Antibody Mutations at the Surface of Ribonuclease VapC

An arginine on a loop of the target, ribonuclease VapC from Coriobacteriaceae, stands out at this site: the starting antibody Fv meets it with a salt bridge, backbone hydrogen bonds and side-chain packing all at once. Every structure and binding outcome here is computed, and none has been checked by experiment.

Target sequence: MGNAPSLLLDTNVWVDLYDGNRPLHLRAQALLTRAIERDAAIFYAVPTLKDLYYLLSRSLKHRARAEHESLRKEDAVSAESIAWACVENMQDIAAPVAVDLSDVWLAGTYRELHRDFEDNLVAAAATRCGADILVTNDEQFLRHCPVRAMDVADTLAYLGLSAYR

Starting antibody: VH: QVQLVQSGAEVKKPGASVKVSCKAFGYTFTDYVLHWVRQAPGQGLEWVGWILPDYGETRYAQKFQGRVTMTRDTSISTAYMELSRLRSDDTAVYYCARIEDPDIPGLASWGQGTMVTVSS VL: DIQMTQSPSSVSASVGDRVTIACQASQYIYNELNWYQQRPGKAPQLLIYKASNLQSGVPSRFSGSGSGTDFTLTINSLQPEDFATYYCQQSYTMRLTFGGGTKLEIK

Numbering runs sequentially along each chain. Antibody residues are marked heavy or light, and unmarked residues belong to the target. The arginine is Arg148, and the site also includes a helix bearing Arg27, Arg34 and Arg38 and a largely nonpolar stretch from Ala153 to Leu161.

1. With heavy Y55L/P102I, the antibody's predicted hold on the target tightens. Heavy Tyr55 rests against Ala30, whereas the leucine meets Leu156. Heavy Pro102 lies against Arg38, while the isoleucine reaches Tyr158, Leu161 and Ser162 and forms a backbone hydrogen bond with Leu161. Replacing proline frees a backbone NH, which may help alongside the nonpolar packing, though neither mutation is tested alone. Both carry forward.

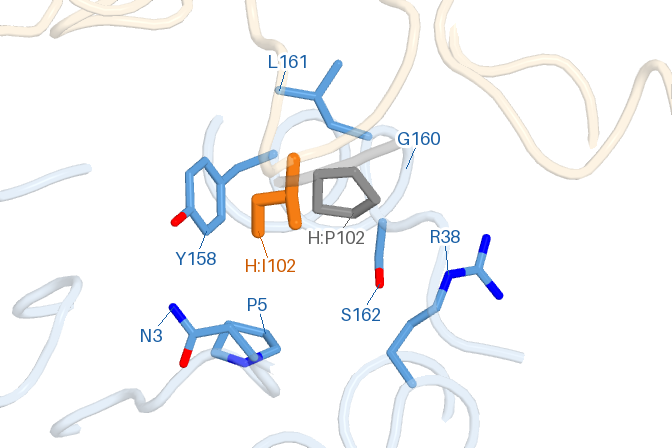
Heavy P102I is shown with the old side chain gray, the new one orange, and target residues including Arg38, Tyr158 and Leu161 blue. Throughout, dashed lines are the polar contacts of just the one model drawn; the description keeps to bonds found in a majority of the models.

2. When heavy D31E/L55M is introduced into the best design so far, predicted binding holds steady. Heavy Glu31 keeps the aspartate's backbone hydrogen bond to Arg38 and adds contact with Tyr164. Heavy Met55 touches Ala30 instead of Leu156. Both mutations preserve side-chain character, which may explain the tie. Neither is kept.

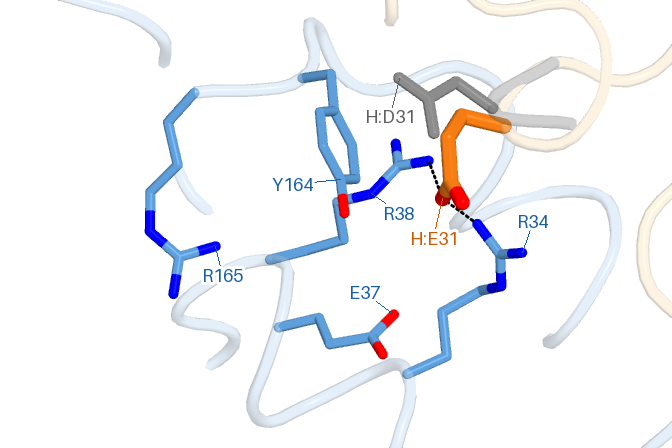
Heavy D31E is shown with Arg38, Tyr164 and Arg165.

3. When introduced into this antibody, heavy W50S/light M94L is predicted to impair binding severely. Heavy Trp50 covers Ala153, Asp154 and Ala157, and light Met94 fits among Met150, Asp154, Ala157, Tyr158 and Leu161. The mutant cannot be placed reliably on the target, so its contacts are unknown. Losing the broad indole, introducing a branched leucine, or both could spoil the fit. The pair is dropped.

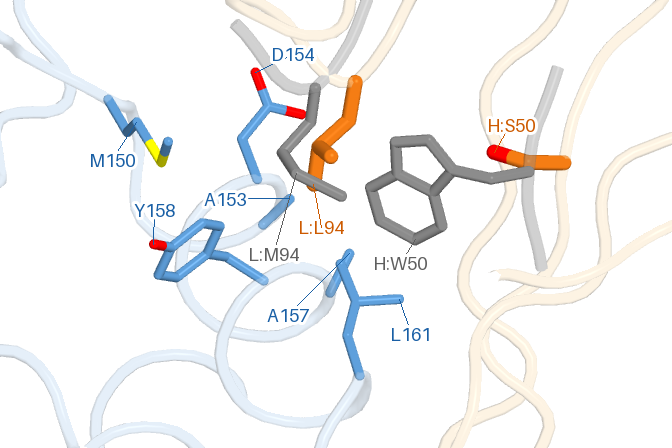
Heavy W50S/light M94L is shown with Met150, Asp154, Ala157 and Tyr158.

4. The mutation is light Y92K, and the predicted effect is a looser hold. Light Tyr92 lies against Arg148 and hydrogen-bonds to it through both backbone and side chain. Lysine retains only the bond from its own backbone. The lost ring contact probably matters, as may a positive charge near arginine. Tyrosine stays.

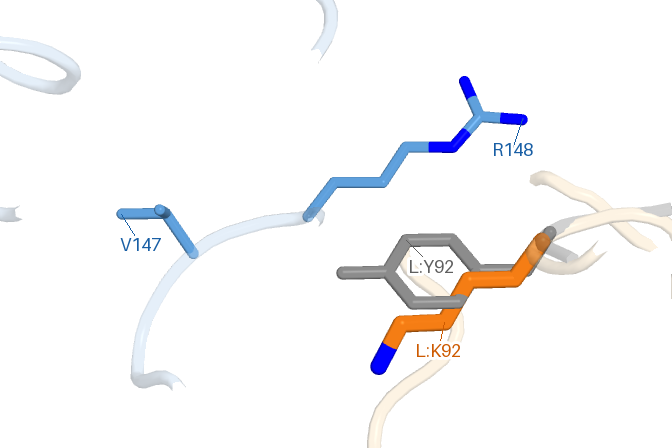
Light Y92K is shown with Val147 and Arg148.

5. For the heavy D54T mutant, we expect weaker binding than for the best design so far. The salt bridge from heavy Asp54 to Arg34 becomes a hydrogen bond. Packing also shifts elsewhere, with heavy Leu55 leaving Leu156. A neutral hydroxyl is likely a poorer partner for this arginine than a carboxylate, and aspartate is retained.

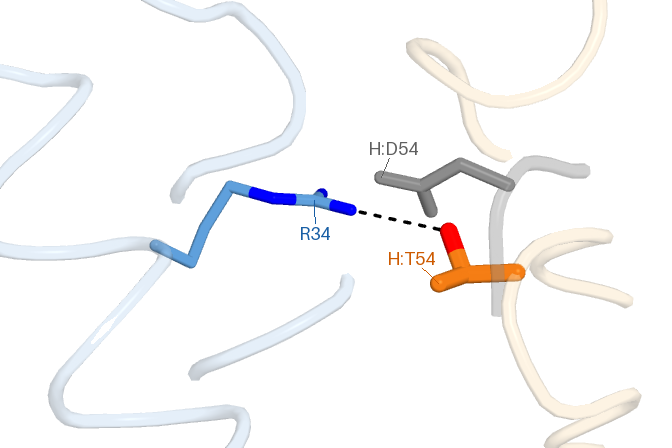
Heavy D54T is shown with Arg34.

6. With heavy D101Y/light S91D, predicted binding stays put. Heavy Asp101 only grazes Met1 and Leu161, while the tyrosine lies against Tyr164 and Arg165. Light Asp91 keeps the serine's backbone hydrogen bond to Arg148. Elsewhere, heavy Asp103 gains a salt bridge to Arg165, but heavy Ile102 loses its backbone bond with Leu161. Gains and losses may cancel, and the pair is not kept.

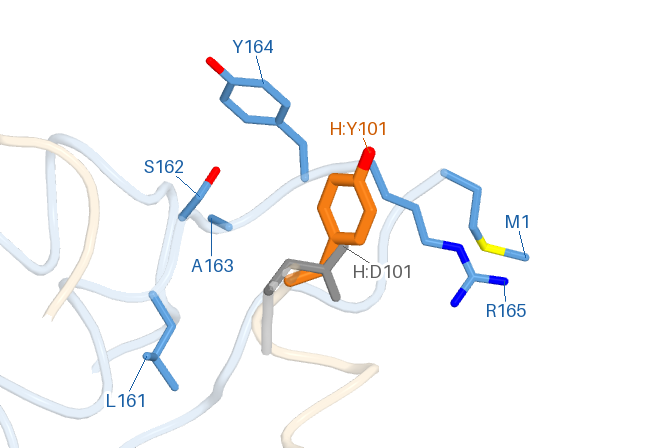
Heavy D101Y is shown with Leu161, Tyr164 and Arg165.

7. With heavy D54E/light M94F, the modelled hold loosens greatly. No trustworthy arrangement of the complex emerges, so there are no new contacts to read. Glutamate keeps the charge that pairs heavy Asp54 with Arg34 but is longer, and a rigid phenyl ring may not fit where light Met94 sits between Met150 and Tyr158. Either could be responsible, and both are discarded.

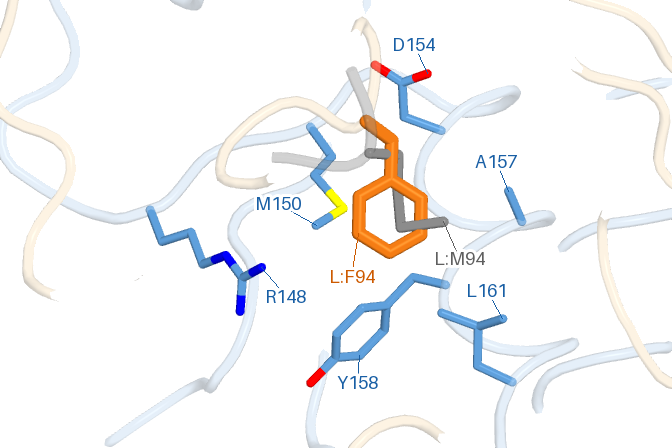
Light M94F is shown with Met150, Asp154, Ala157 and Tyr158.

8. When heavy L55Y/E57N enters the best design so far, predicted binding declines. The restored heavy Tyr55 keeps the leucine's contact with Leu156 and adds Ala30 and Arg34. Heavy Asn57, however, gives up the glutamate's salt bridge to Arg27 and merely brushes Ala153. The wider packing may fail to repay the lost charge pair, although the effects are not separated. Neither mutation stays.

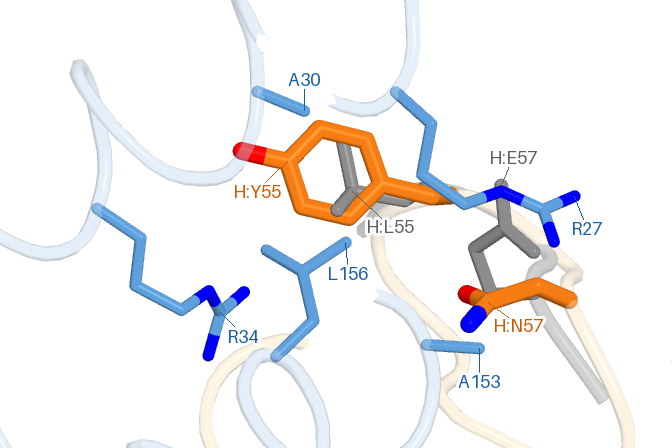
Heavy L55Y/E57N is shown with Arg27, Ala30, Arg34 and Leu156.

9. Introduced into this antibody, heavy D101W/D103F impairs predicted binding. Both aspartates sit at the fringe of the interface. Heavy Trp101 scarcely reaches Ala163, heavy Phe103 settles against Asn3, and light Met94 loses Leu161. The large aromatic groups seem to find little nonpolar surface to bury, and the pair is dropped.

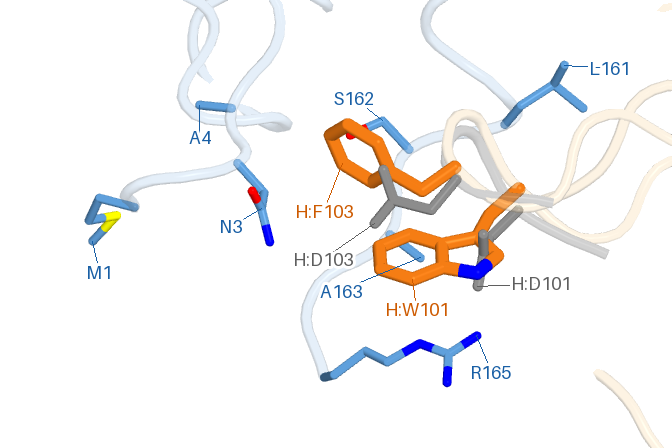
Heavy D101W/D103F is shown with Asn3, Leu161 and Ala163.

10. The mutations are heavy V33Y/L52P, and the computed hold is looser. Heavy Val33 touches Ala157 and Leu161, but tyrosine keeps only Ala157. Heavy Leu52 meets Arg34, Leu156 and Ala157, whereas proline makes no lasting contact. Heavy Leu55 also loses Leu156. This thinner nonpolar cover probably outweighs a new salt bridge from light Arg95 to Asp151. Neither mutation is kept.

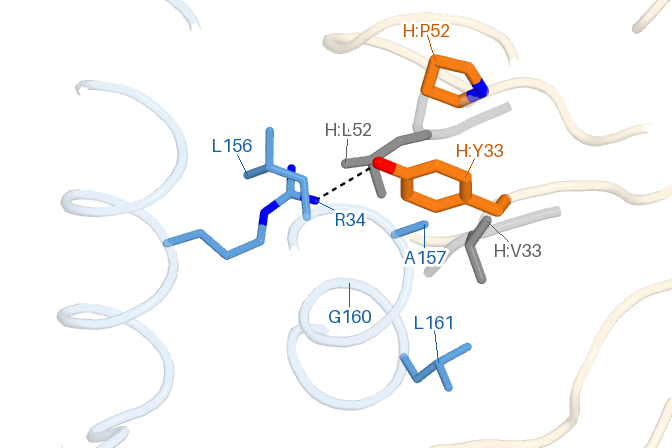
Heavy V33Y/L52P is shown with Arg34, Leu156, Ala157 and Leu161.

11. For heavy D101G, we expect binding on par with the best design so far. The aspartate's faint contacts with Met1 and Leu161 disappear, and heavy Glu57 picks up Ala153. The removed side chain appears to contribute little here. The design keeps aspartate.

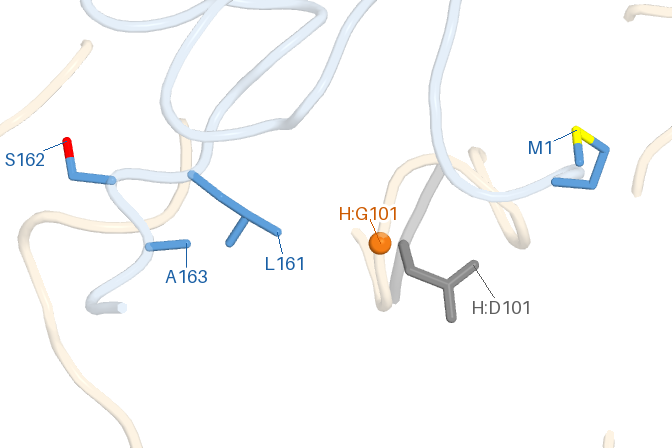
Heavy D101G is shown with Met1, Leu161, Ser162 and Ala163.

12. What happens with light Y30Q is that predicted binding goes up. Light Tyr30 has no persistent contact with the target, and glutamine only skims Arg148, while heavy Val33 and light Met94 both lose Leu161. These contacts do not explain the gain. The mutation carries forward.

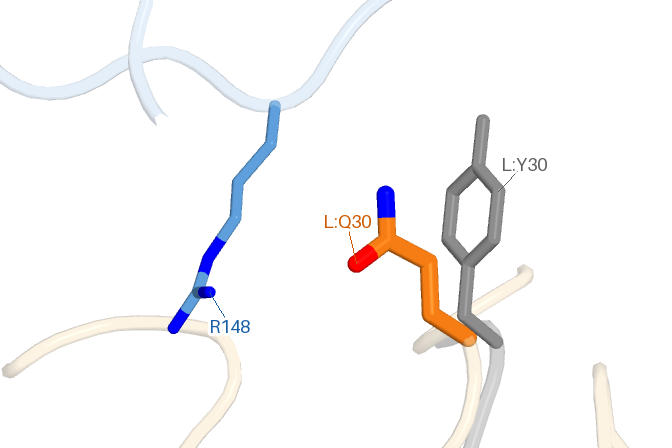
Light Y30Q is shown with Arg148.

13. With heavy I99A/I102R, the predicted hold tightens. In the best design so far, heavy Ile102 lies against Pro5, Arg38, Tyr158 and Leu159. Arginine contacts Pro5, Tyr158 and Leu161 and hydrogen-bonds to the backbone of Leu159 and Leu161. Carbonyls exposed at the end of a helix may suit its positive tip, despite the like charge of nearby Arg38. Heavy Ala99 just reaches Leu161, where isoleucine has no stable contact, and light Met94 regains Leu161. Both mutations carry forward, their shares of the gain unknown.

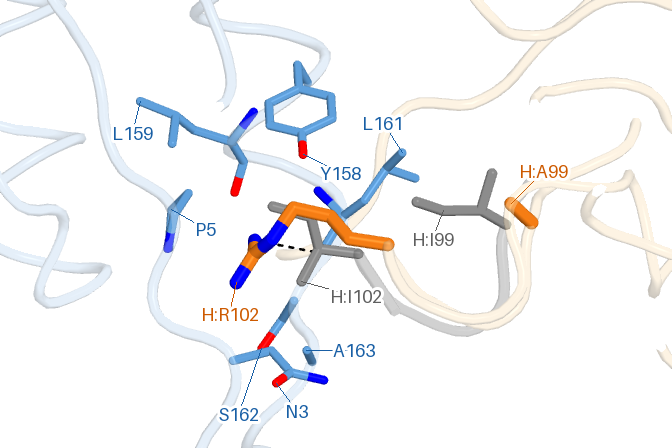
Heavy I99A/I102R is shown with Pro5, Tyr158, Leu159 and Leu161.

14. When heavy D31I/Y32H is introduced into the best design so far, predicted binding improves. Heavy Ile31 gives up the aspartate's salt bridges to Arg38 and Arg165, keeps the backbone hydrogen bond to Arg38, and leans on Tyr164. Heavy His32 retains the tyrosine's contact with Ser162 and adds a hydrogen bond to the Tyr164 backbone. A closer fit to the target's tail may be the reason, though touching Tyr164 need not suffice, since heavy Glu31 does so in a mutant that only ties. Both mutations are kept.

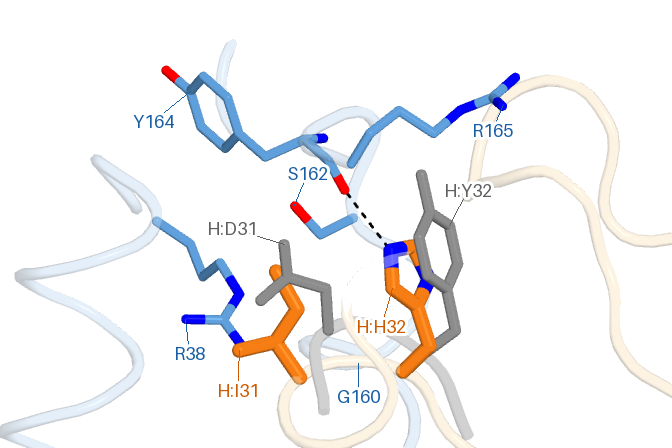
Heavy D31I/Y32H is shown with Arg38, Ser162, Tyr164 and Arg165.

The best design overall carries heavy D31I/Y32H/Y55L/I99A/P102R and light Y30Q, and it is predicted to bind far better than the starting antibody.

Final sequence: VH: QVQLVQSGAEVKKPGASVKVSCKAFGYTFTIHVLHWVRQAPGQGLEWVGWILPDLGETRYAQKFQGRVTMTRDTSISTAYMELSRLRSDDTAVYYCARAEDRDIPGLASWGQGTMVTVSS VL: DIQMTQSPSSVSASVGDRVTIACQASQYIQNELNWYQQRPGKAPQLLIYKASNLQSGVPSRFSGSGSGTDFTLTINSLQPEDFATYYCQQSYTMRLTFGGGTKLEIK

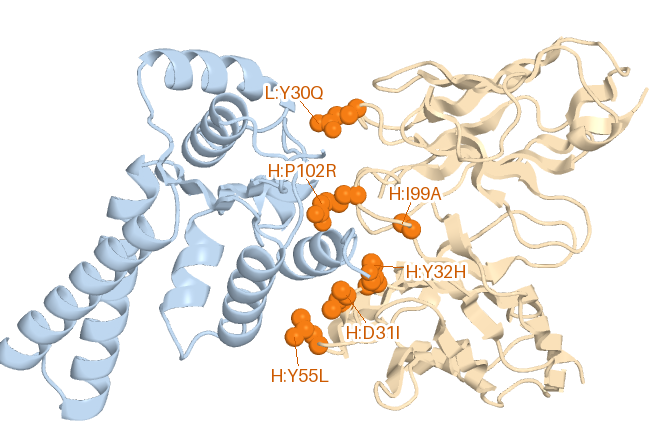
The final complex is shown with the target pale blue, the antibody pale orange, and side chains that differ from the start as orange spheres.

Against this target, the predictions favor nonpolar cover over Ala153 to Leu161, supplied by heavy Val33, heavy Trp50, heavy Leu52, heavy Leu55 and flexible light Met94. Around it they favor complementary charges: heavy Asp54 for Arg34, heavy Glu57 for Arg27 and, though never varied, light Glu32 for Arg148 and heavy Arg59 for Asp151 and Asp154. Arg148 is also served by the ring of light Tyr92, and nearby light Gln30 is preferred for unclear reasons. Toward the tail, the favored design combines packing with hydrogen bonds to the target's backbone, using heavy Ile31, heavy His32 and heavy Arg102 alongside a small heavy Ala99.

The predictions argue against neutralizing heavy Asp54, placing lysine at light position 92, or disturbing the heavy Val33 and heavy Leu52 pair. Heavy position 101 is fairly tolerant, but bulky aromatics there and at heavy position 103 together fare poorly. Most caution is due at light Met94: both of the largest predicted losses replace it, although each also changes a heavy-chain contact residue.